User: This site on Tim50, a mitochondrial import translocase subunit from Dictyostelium discoideum, mixes charged and amide side chains with exposed backbone and a few nonpolar residues. How can an antibody Fv cover it while replacing the hydrogen bonds those polar groups make with water?

Target: PGGKKYTLVIDIDALTEITKTSKYPTLYKRAGLDFFLDHLRKDYEIYLYFNGNIPQNKYEQLQFKIDTNGKYFTGLLYPETGIKERNQFSKKIEMLDRDPSKVIFIDAASPYDHPNVINIGKFKSNSKDKLLIELLPVLESF

Starting Fv: VH: EVQLVESGGGLVQPGGSLRLSCAASGFTFSSYSMNWVRQAPGKGLEWVSYISSSGSYIYYADSVKGRFTISRDNAKNSLSLQMNSLRDEDTAVYYCARESIDWDAYGMDVWGQGTTVTVSS VL: DIQMTQSPSSVSASVGDRVTITCRASQGISSWLAWYQQKPGKAPKFLIYAASSLQSGVPSRFSGSGSGTDFTLTISSLQPEDFATYYCQQAHSFPYTFGGGTKVEIK

Here is the predicted structure of the unmutated complex.
Amino acid sequence: PGGKKYTLVIDIDALTEITKTSKYPTLYKRAGLDFFLDHLRKDYEIYLYFNGNIPQNKYEQLQFKIDTNGKYFTGLLYPETGIKERNQFSKKIEMLDRDPSKVIFIDAASPYDHPNVINIGKFKSNSKDKLLIELLPVLESF
Amino acid sequence: EVQLVESGGGLVQPGGSLRLSCAASGFTFSSYSMNWVRQAPGKGLEWVSYISSSGSYIYYADSVKGRFTISRDNAKNSLSLQMNSLRDEDTAVYYCARESIDWDAYGMDVWGQGTTVTVSS
Amino acid sequence: DIQMTQSPSSVSASVGDRVTITCRASQGISSWLAWYQQKPGKAPKFLIYAASSLQSGVPSRFSGSGSGTDFTLTISSLQPEDFATYYCQQAHSFPYTFGGGTKVEIK
Repeated sequence: PGGKKYTLVIDIDALTEITKTSKYPTLYKRAGLDFFLDHLRKDYEIYLYFNGNIPQNKYEQLQFKIDTNGKYFTGLLYPETGIKERNQFSKKIEMLDRDPSKVIFIDAASPYDHPNVINIGKFKSNSKDKLLIELLPVLESF
Repeated sequence: EVQLVESGGGLVQPGGSLRLSCAASGFTFSSYSMNWVRQAPGKGLEWVSYISSSGSYIYYADSVKGRFTISRDNAKNSLSLQMNSLRDEDTAVYYCARESIDWDAYGMDVWGQGTTVTVSS
Repeated sequence: DIQMTQSPSSVSASVGDRVTITCRASQGISSWLAWYQQKPGKAPKFLIYAASSLQSGVPSRFSGSGSGTDFTLTISSLQPEDFATYYCQQAHSFPYTFGGGTKVEIK
């Protein structure tokens, strides 16, 4: 089959910021997000990772705001119920039944103890950074 | 005037099947995730199943996985629960419940009055 | 699965009394907890979301508190219409789970 060579796991906080100035939250996308995901989905399986601060019943709404047509993400990942432990990504990667050396994690926070982690920091909506676009050559070199 | 009305309950023998329906009115049904929650006689509340607003995300309690199927028809404003291989412990009042769409609200903000399922030999 | 342990199972109280009901999660659920009131023969009514926020139309004598694993529902001055069974429910992860309920009886 035409399987993809690598799997990319991306922390939602590296891609978006959710702010609330009223009853309804606003989701801001990091610069170049749509181009980044559309470009990479051709060669990567892409999983969106939800950290433990978002209840599971909001996942569909957030996924829809980022990937309205369902074309970017292969699936979703999230921590074990109620647990924000250092090694949760490693445990979730193991549950994917993938070769861990071919799974790349794009993290928004301090590095996890995983060899293929790229940390680009949490996105803040007042940022004009181009980090997603600058990351593309790195991801293409694998 | 937001309403949820369940129907389809009744008496059935173990191993039998029933299909519950929930008719929604007074709100945009297709914007809301929905739940089934049951309550056995004299007992507490037990969550049964969840279906997202589009129908793309579905979850079940372990006690009903493989036997119950939740579905929705957004064109008809209806939620359904197909219940197969029924057991004595499935005897309960079954409630249809609407998930809140308020970002900060975590829970089921509208409930029907329930429909009774009795599984007895 | 997250187990929700609710106590007491029942309480008898007089009108005007302060009533406190507790709910404990087997794992951390942040503040993603709801409280419901159920009167005999009726469907549950949504009272409190996000552990401490009152649903519209709920009297101010109801309050909720807590985060993580330990949560409390308080009725500051019990009224005759508050005679009911109260349930907590975690809304963090599927499967959703409810506490066992607390029956508040007015004496």

Model: Every structure and binding outcome here is computed rather than measured. Numbering is sequential along each chain, and residues without a heavy-chain or light-chain label belong to the target.

Initially, heavy-chain W103 lies against I18, P25, K58, Q61 and L62, while heavy-chain S52 and S54 hydrogen-bond to E60. The light chain covers P55 through N57. Each design is compared with the parent sequence, the best so far.

User: Do heavy-chain S53K and Y106L with light-chain W32I and S93V give the target a stronger partner?

Model: No, an equivalent one is predicted. Heavy-chain L106 still touches P55 and K58, and light-chain I32 still touches P55, suggesting that aliphatic groups can stand in for these rings. Heavy-chain K53 bonds to E60 through its backbone.

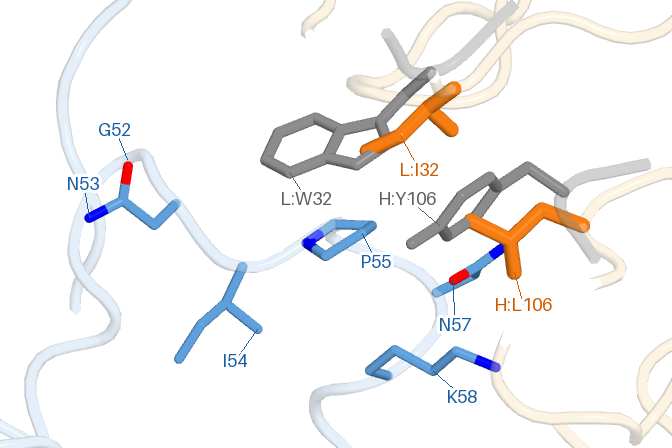
Heavy-chain Y106L and light-chain W32I near P55 and K58, with old side chains gray, new ones orange and target residues blue. The close-ups each come from a single predicted structure, whose polar contacts are dashed; some don't hold up in repeat predictions, and the text doesn't count them.

User: What is the outcome of heavy-chain S52R, S53H, D102Y and Y106A?

Model: No meaningful shift in predicted binding. The Fv repositions, and heavy-chain R52 forms a salt bridge with E60. Heavy-chain Y102 gives up the K23 salt bridge and heavy-chain A106 leaves P55 and K58, so gains and losses may cancel.

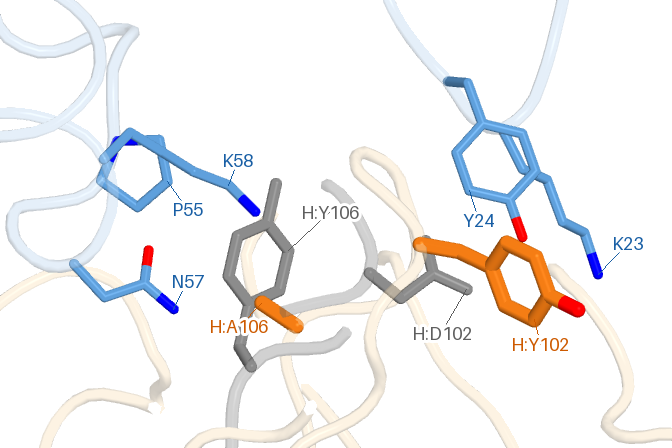
Heavy-chain D102Y and Y106A near K23, Y24, P55 and K58.

User: Claim: heavy-chain S100T and A105S with light-chain S30Y and S93R make a better binder. Agree or disagree?

Model: Agree, it is predicted to bind better and becomes the parent sequence. Light-chain Y30 in CDR-L1 reaches G52 and N53, while light-chain R93 in CDR-L3 rests on Q56 and bonds to the I54 backbone. The serines made little or no contact. Neither new heavy-chain residue holds the target, so the longer light-chain side chains probably contribute, though neither is tested alone.

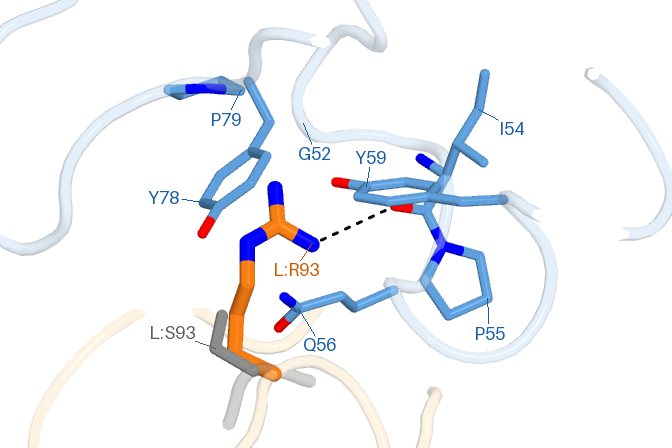
Light-chain S93R near I54, Q56 and Y78.

User: Do heavy-chain S33N and light-chain H92N make a stronger partner?

Model: No, a comparable one in the prediction. Light-chain N92 keeps the backbone-to-backbone bond with Q56 but loses histidine's contacts with G52 and P55. Heavy-chain N33 in CDR-H1 only grazes N57 and E60.

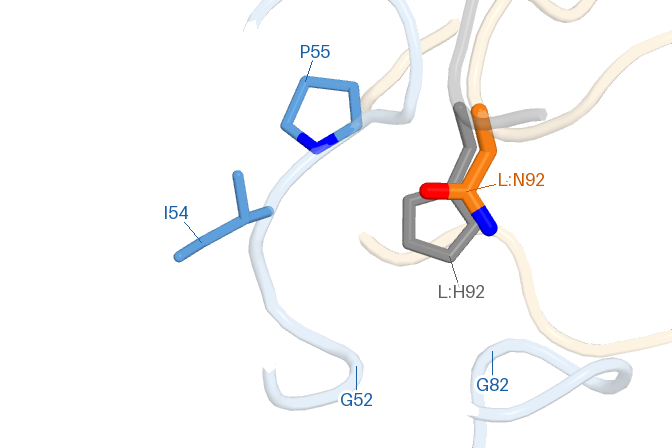
Light-chain H92N near G52, P55 and G82.

User: What comes of heavy-chain S33N and S53Y with light-chain H92N?

Model: Computed binding stays level. Heavy-chain Y53 leans on E60, which serine hardly reached, and heavy-chain N33 bonds to the N57 backbone. Light-chain N92 again lets go of G52 and P55.

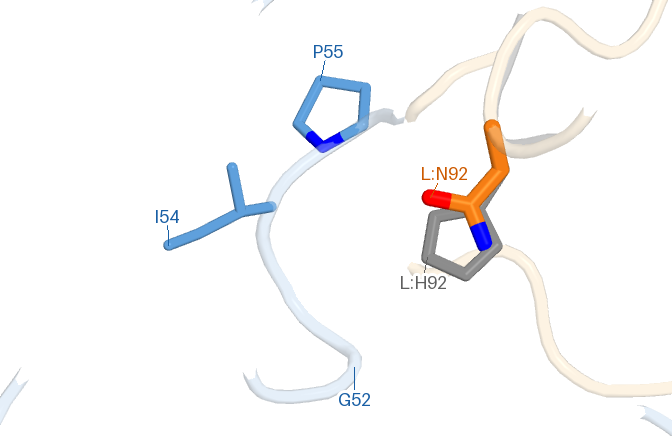
Light-chain H92N beside G52, I54 and P55.

User: Claim: heavy-chain S33N and Y50R with light-chain H92N beat the parent sequence. Agree?

Model: Disagree; the design is modelled as about equal. Heavy-chain R50 trades tyrosine's packing against N57 for a bond to its backbone, while light-chain Y96 loses its own N57 bond.

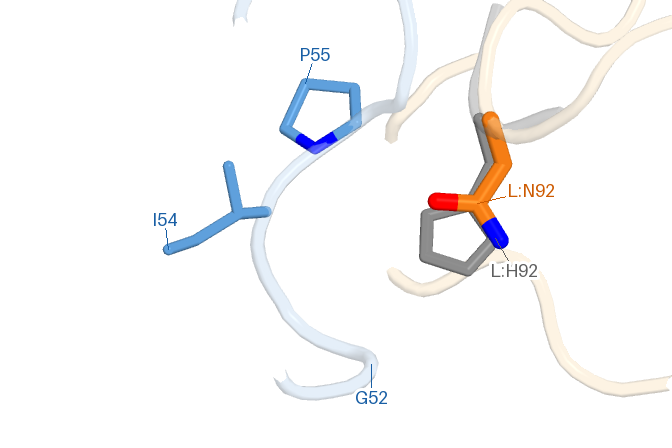
Light-chain H92N with G52, I54 and P55.

User: Do heavy-chain M108F and V110Y with light-chain H92N give a stronger partner?

Model: No, a weaker one is predicted. Neither CDR-H3 position contacts the target steadily before or after, and light-chain N92 behaves as in the neutral designs. The contacts leave this unexplained, though the bulkier rings might disturb the loop's base.

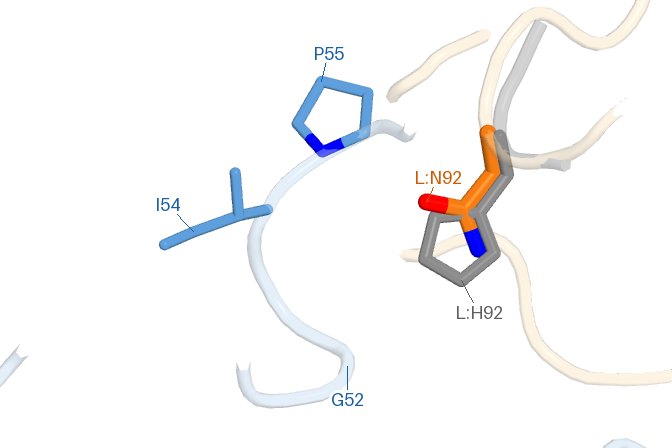
Light-chain H92N alongside G52, I54 and P55.

User: What is the outcome of heavy-chain S33N, S53Y and I58T with light-chain Y30R and H92N?

Model: A slight predicted improvement, and all five carry forward. Light-chain R30 hydrogen-bonds to N53 and the G52 backbone, where tyrosine only packed. Heavy-chain Y53 meets E60, and heavy-chain T58 stays off the target. The other three substitutions were neutral together, which points to light-chain Y30R or heavy-chain I58T without separating them.

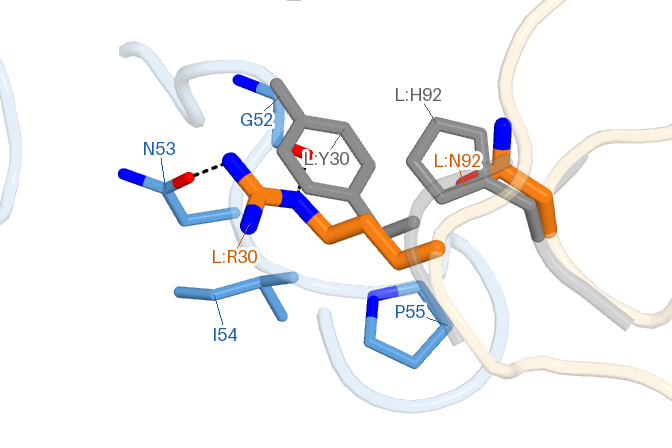
Light-chain H92N and Y30R near G52, N53 and P55.

User: Claim: heavy-chain N33H with light-chain R30Y binds better. Agree?

Model: Disagree; predicted binding is about equal. The restored tyrosine covers G52 and N53 and bonds to N53, while histidine reaches the N57 backbone.

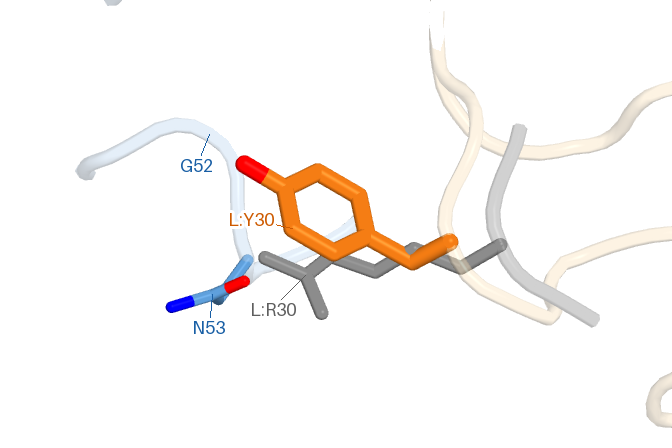
Light-chain R30Y near G52 and N53.

User: Does heavy-chain Y106W with light-chain R30Y make a stronger partner?

Model: No, the prediction is equivalent. Tryptophan contacts N57 instead of P55 and K58, and light-chain Y30 packs without arginine's hydrogen bonds.

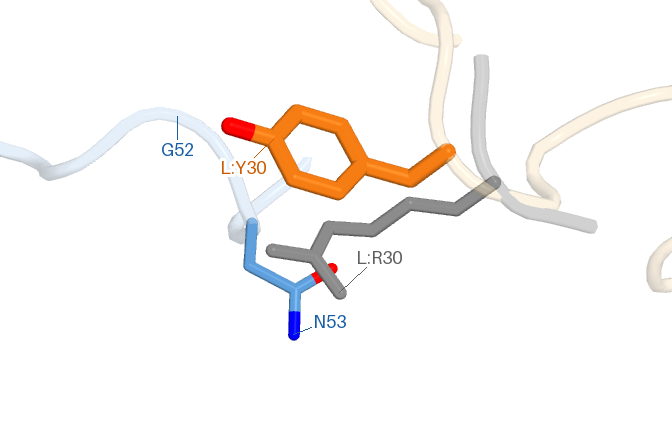
Light-chain R30Y beside G52 and N53.

User: What does light-chain R93F do alone?

Model: It slightly reduces predicted binding. Phenylalanine keeps the Q56 contact and touches P79, but loses arginine's Y78 contact and its bond to the P79 backbone. A bulky ring with no hydrogen-bond donor probably suits this polar patch less well.

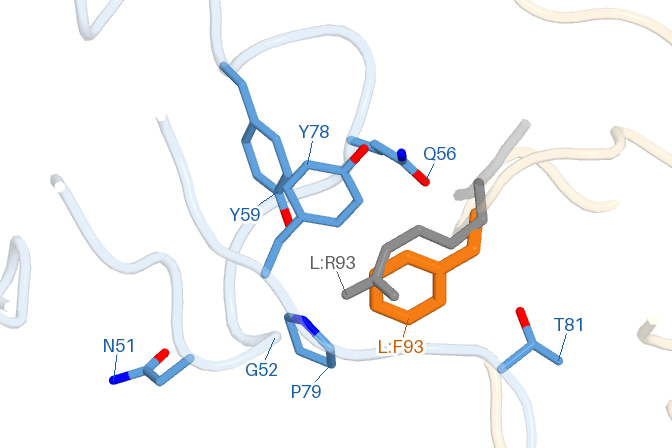
Light-chain R93F near Q56, Y78 and P79.

User: Claim: heavy-chain I101T and Y106F with light-chain R30Y improve binding. Agree?

Model: Disagree; computed binding is much the same. Heavy-chain F106 retains P55 and K58, so the hydroxyl seems dispensable. Heavy-chain T101 merely brushes K58, and light-chain Y30 again covers G52 and N53.

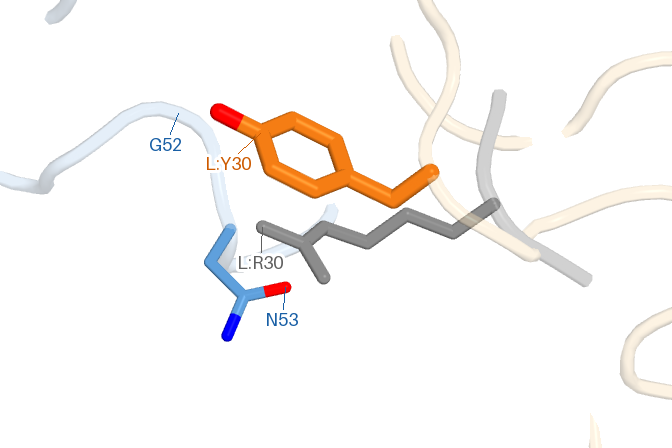
Light-chain R30Y with G52 and N53.

User: Do light-chain R30Y and Q89L yield a stronger partner?

Model: No, an equivalent one is expected. Tyrosine again lies against G52 and N53, and light-chain position 89 makes no lasting target contact with either side chain.

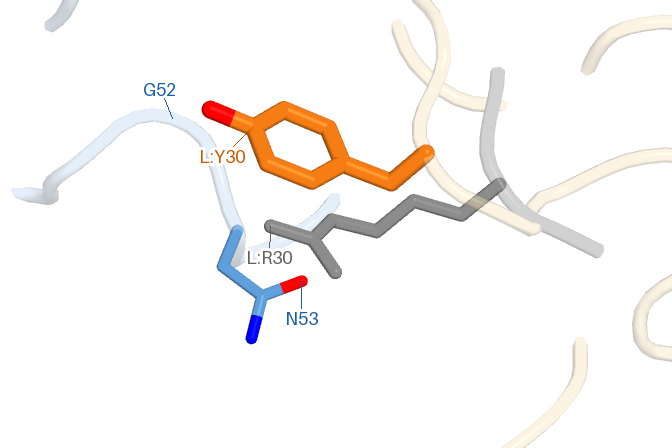
Light-chain R30Y alongside G52 and N53.

User: What is the outcome of light-chain R30Y, L54R, Q89L and A91Y?

Model: A slight predicted improvement, making this the parent sequence. Light-chain Y91 settles against P55, which alanine scarcely reached, while light-chain R54 in CDR-L2 stays off the target. These two distinguish it from the previous design. Ring packing against proline is the plausible reason, but it is not isolated.

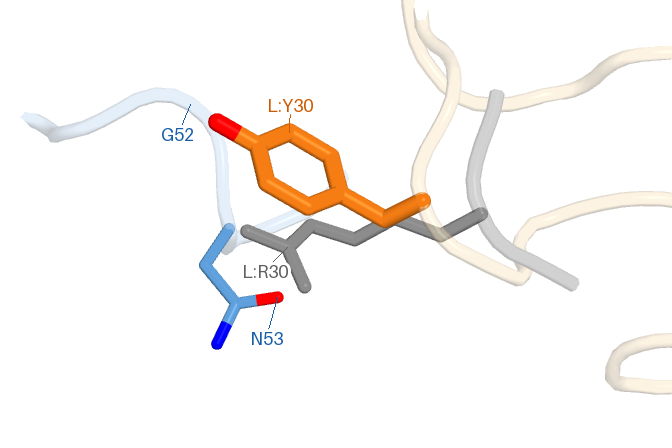
Light-chain R30Y next to G52 and N53.

User: Claim: heavy-chain D102Q with light-chain R93N binds better. Agree or disagree?

Model: Agree, slightly better in the prediction, and both are kept. Glutamine loses the K23 salt bridge but keeps that packing and its backbone bond to K58. Asparagine exchanges arginine's contacts with I54, Q56, Y59 and Y78 for T81. The local changes do not explain the gain, though new backbone bonds from heavy-chain I101 to Q61 and heavy-chain S105 to K58 suggest a better-seated CDR-H3.

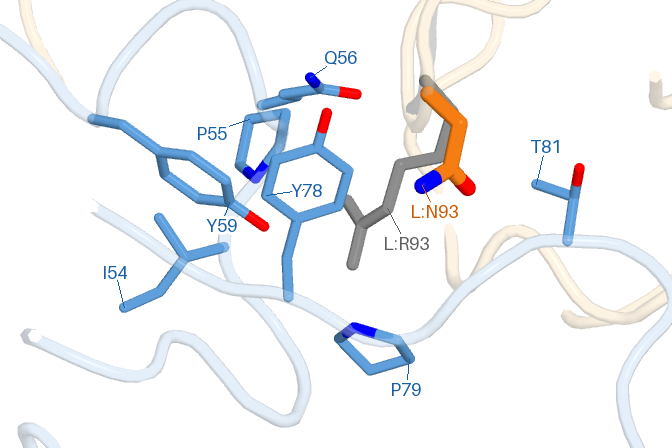
Light-chain R93N near Q56, Y78 and T81.

User: Which design is best overall, and what does this target want?

Model: That last design is predicted to bind far better than the start, with moderate confidence in its interface.

Final Fv: VH: EVQLVESGGGLVQPGGSLRLSCAASGFTFSSYNMNWVRQAPGKGLEWVSYISYSGSYTYYADSVKGRFTISRDNAKNSLSLQMNSLRDEDTAVYYCARETIQWDSYGMDVWGQGTTVTVSS VL: DIQMTQSPSSVSASVGDRVTITCRASQGIYSWLAWYQQKPGKAPKFLIYAASSRQSGVPSRFSGSGSGTDFTLTISSLQPEDFATYYCLQYNNFPYTFGGGTKVEIK

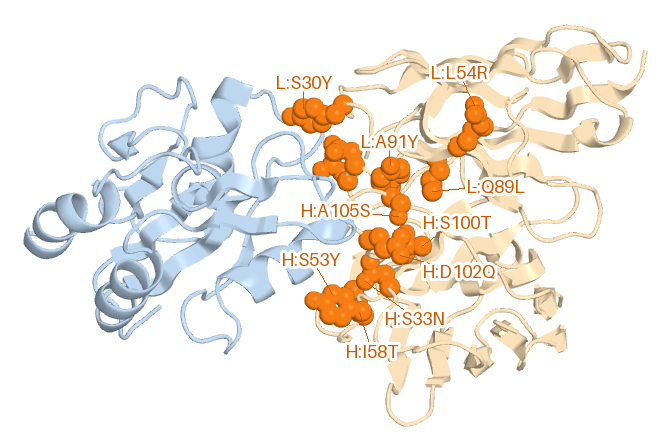
The final complex, with the target pale blue, the binder pale orange and side chains changed from the start as orange spheres.

The predictions favor light-chain side chains that reach the G52 to P55 loop: tyrosine or arginine at 30, probably tyrosine at 91, and nearby a polar residue at 93. Light-chain 92 bonds to Q56 through its backbone as either histidine or asparagine, while light-chain F94 and Y96 hold N57.

The favored designs keep heavy-chain W103 against I18, P25 and L62, although no substitution tests it, and small hydroxyl side chains at heavy-chain 52 and 54 beside E60. Heavy-chain 106 tolerates varied side chains, and heavy-chain 102 need not be charged. The predictions argue against phenylalanine at light-chain 93 and, less certainly, paired aromatics at heavy-chain 108 and 110.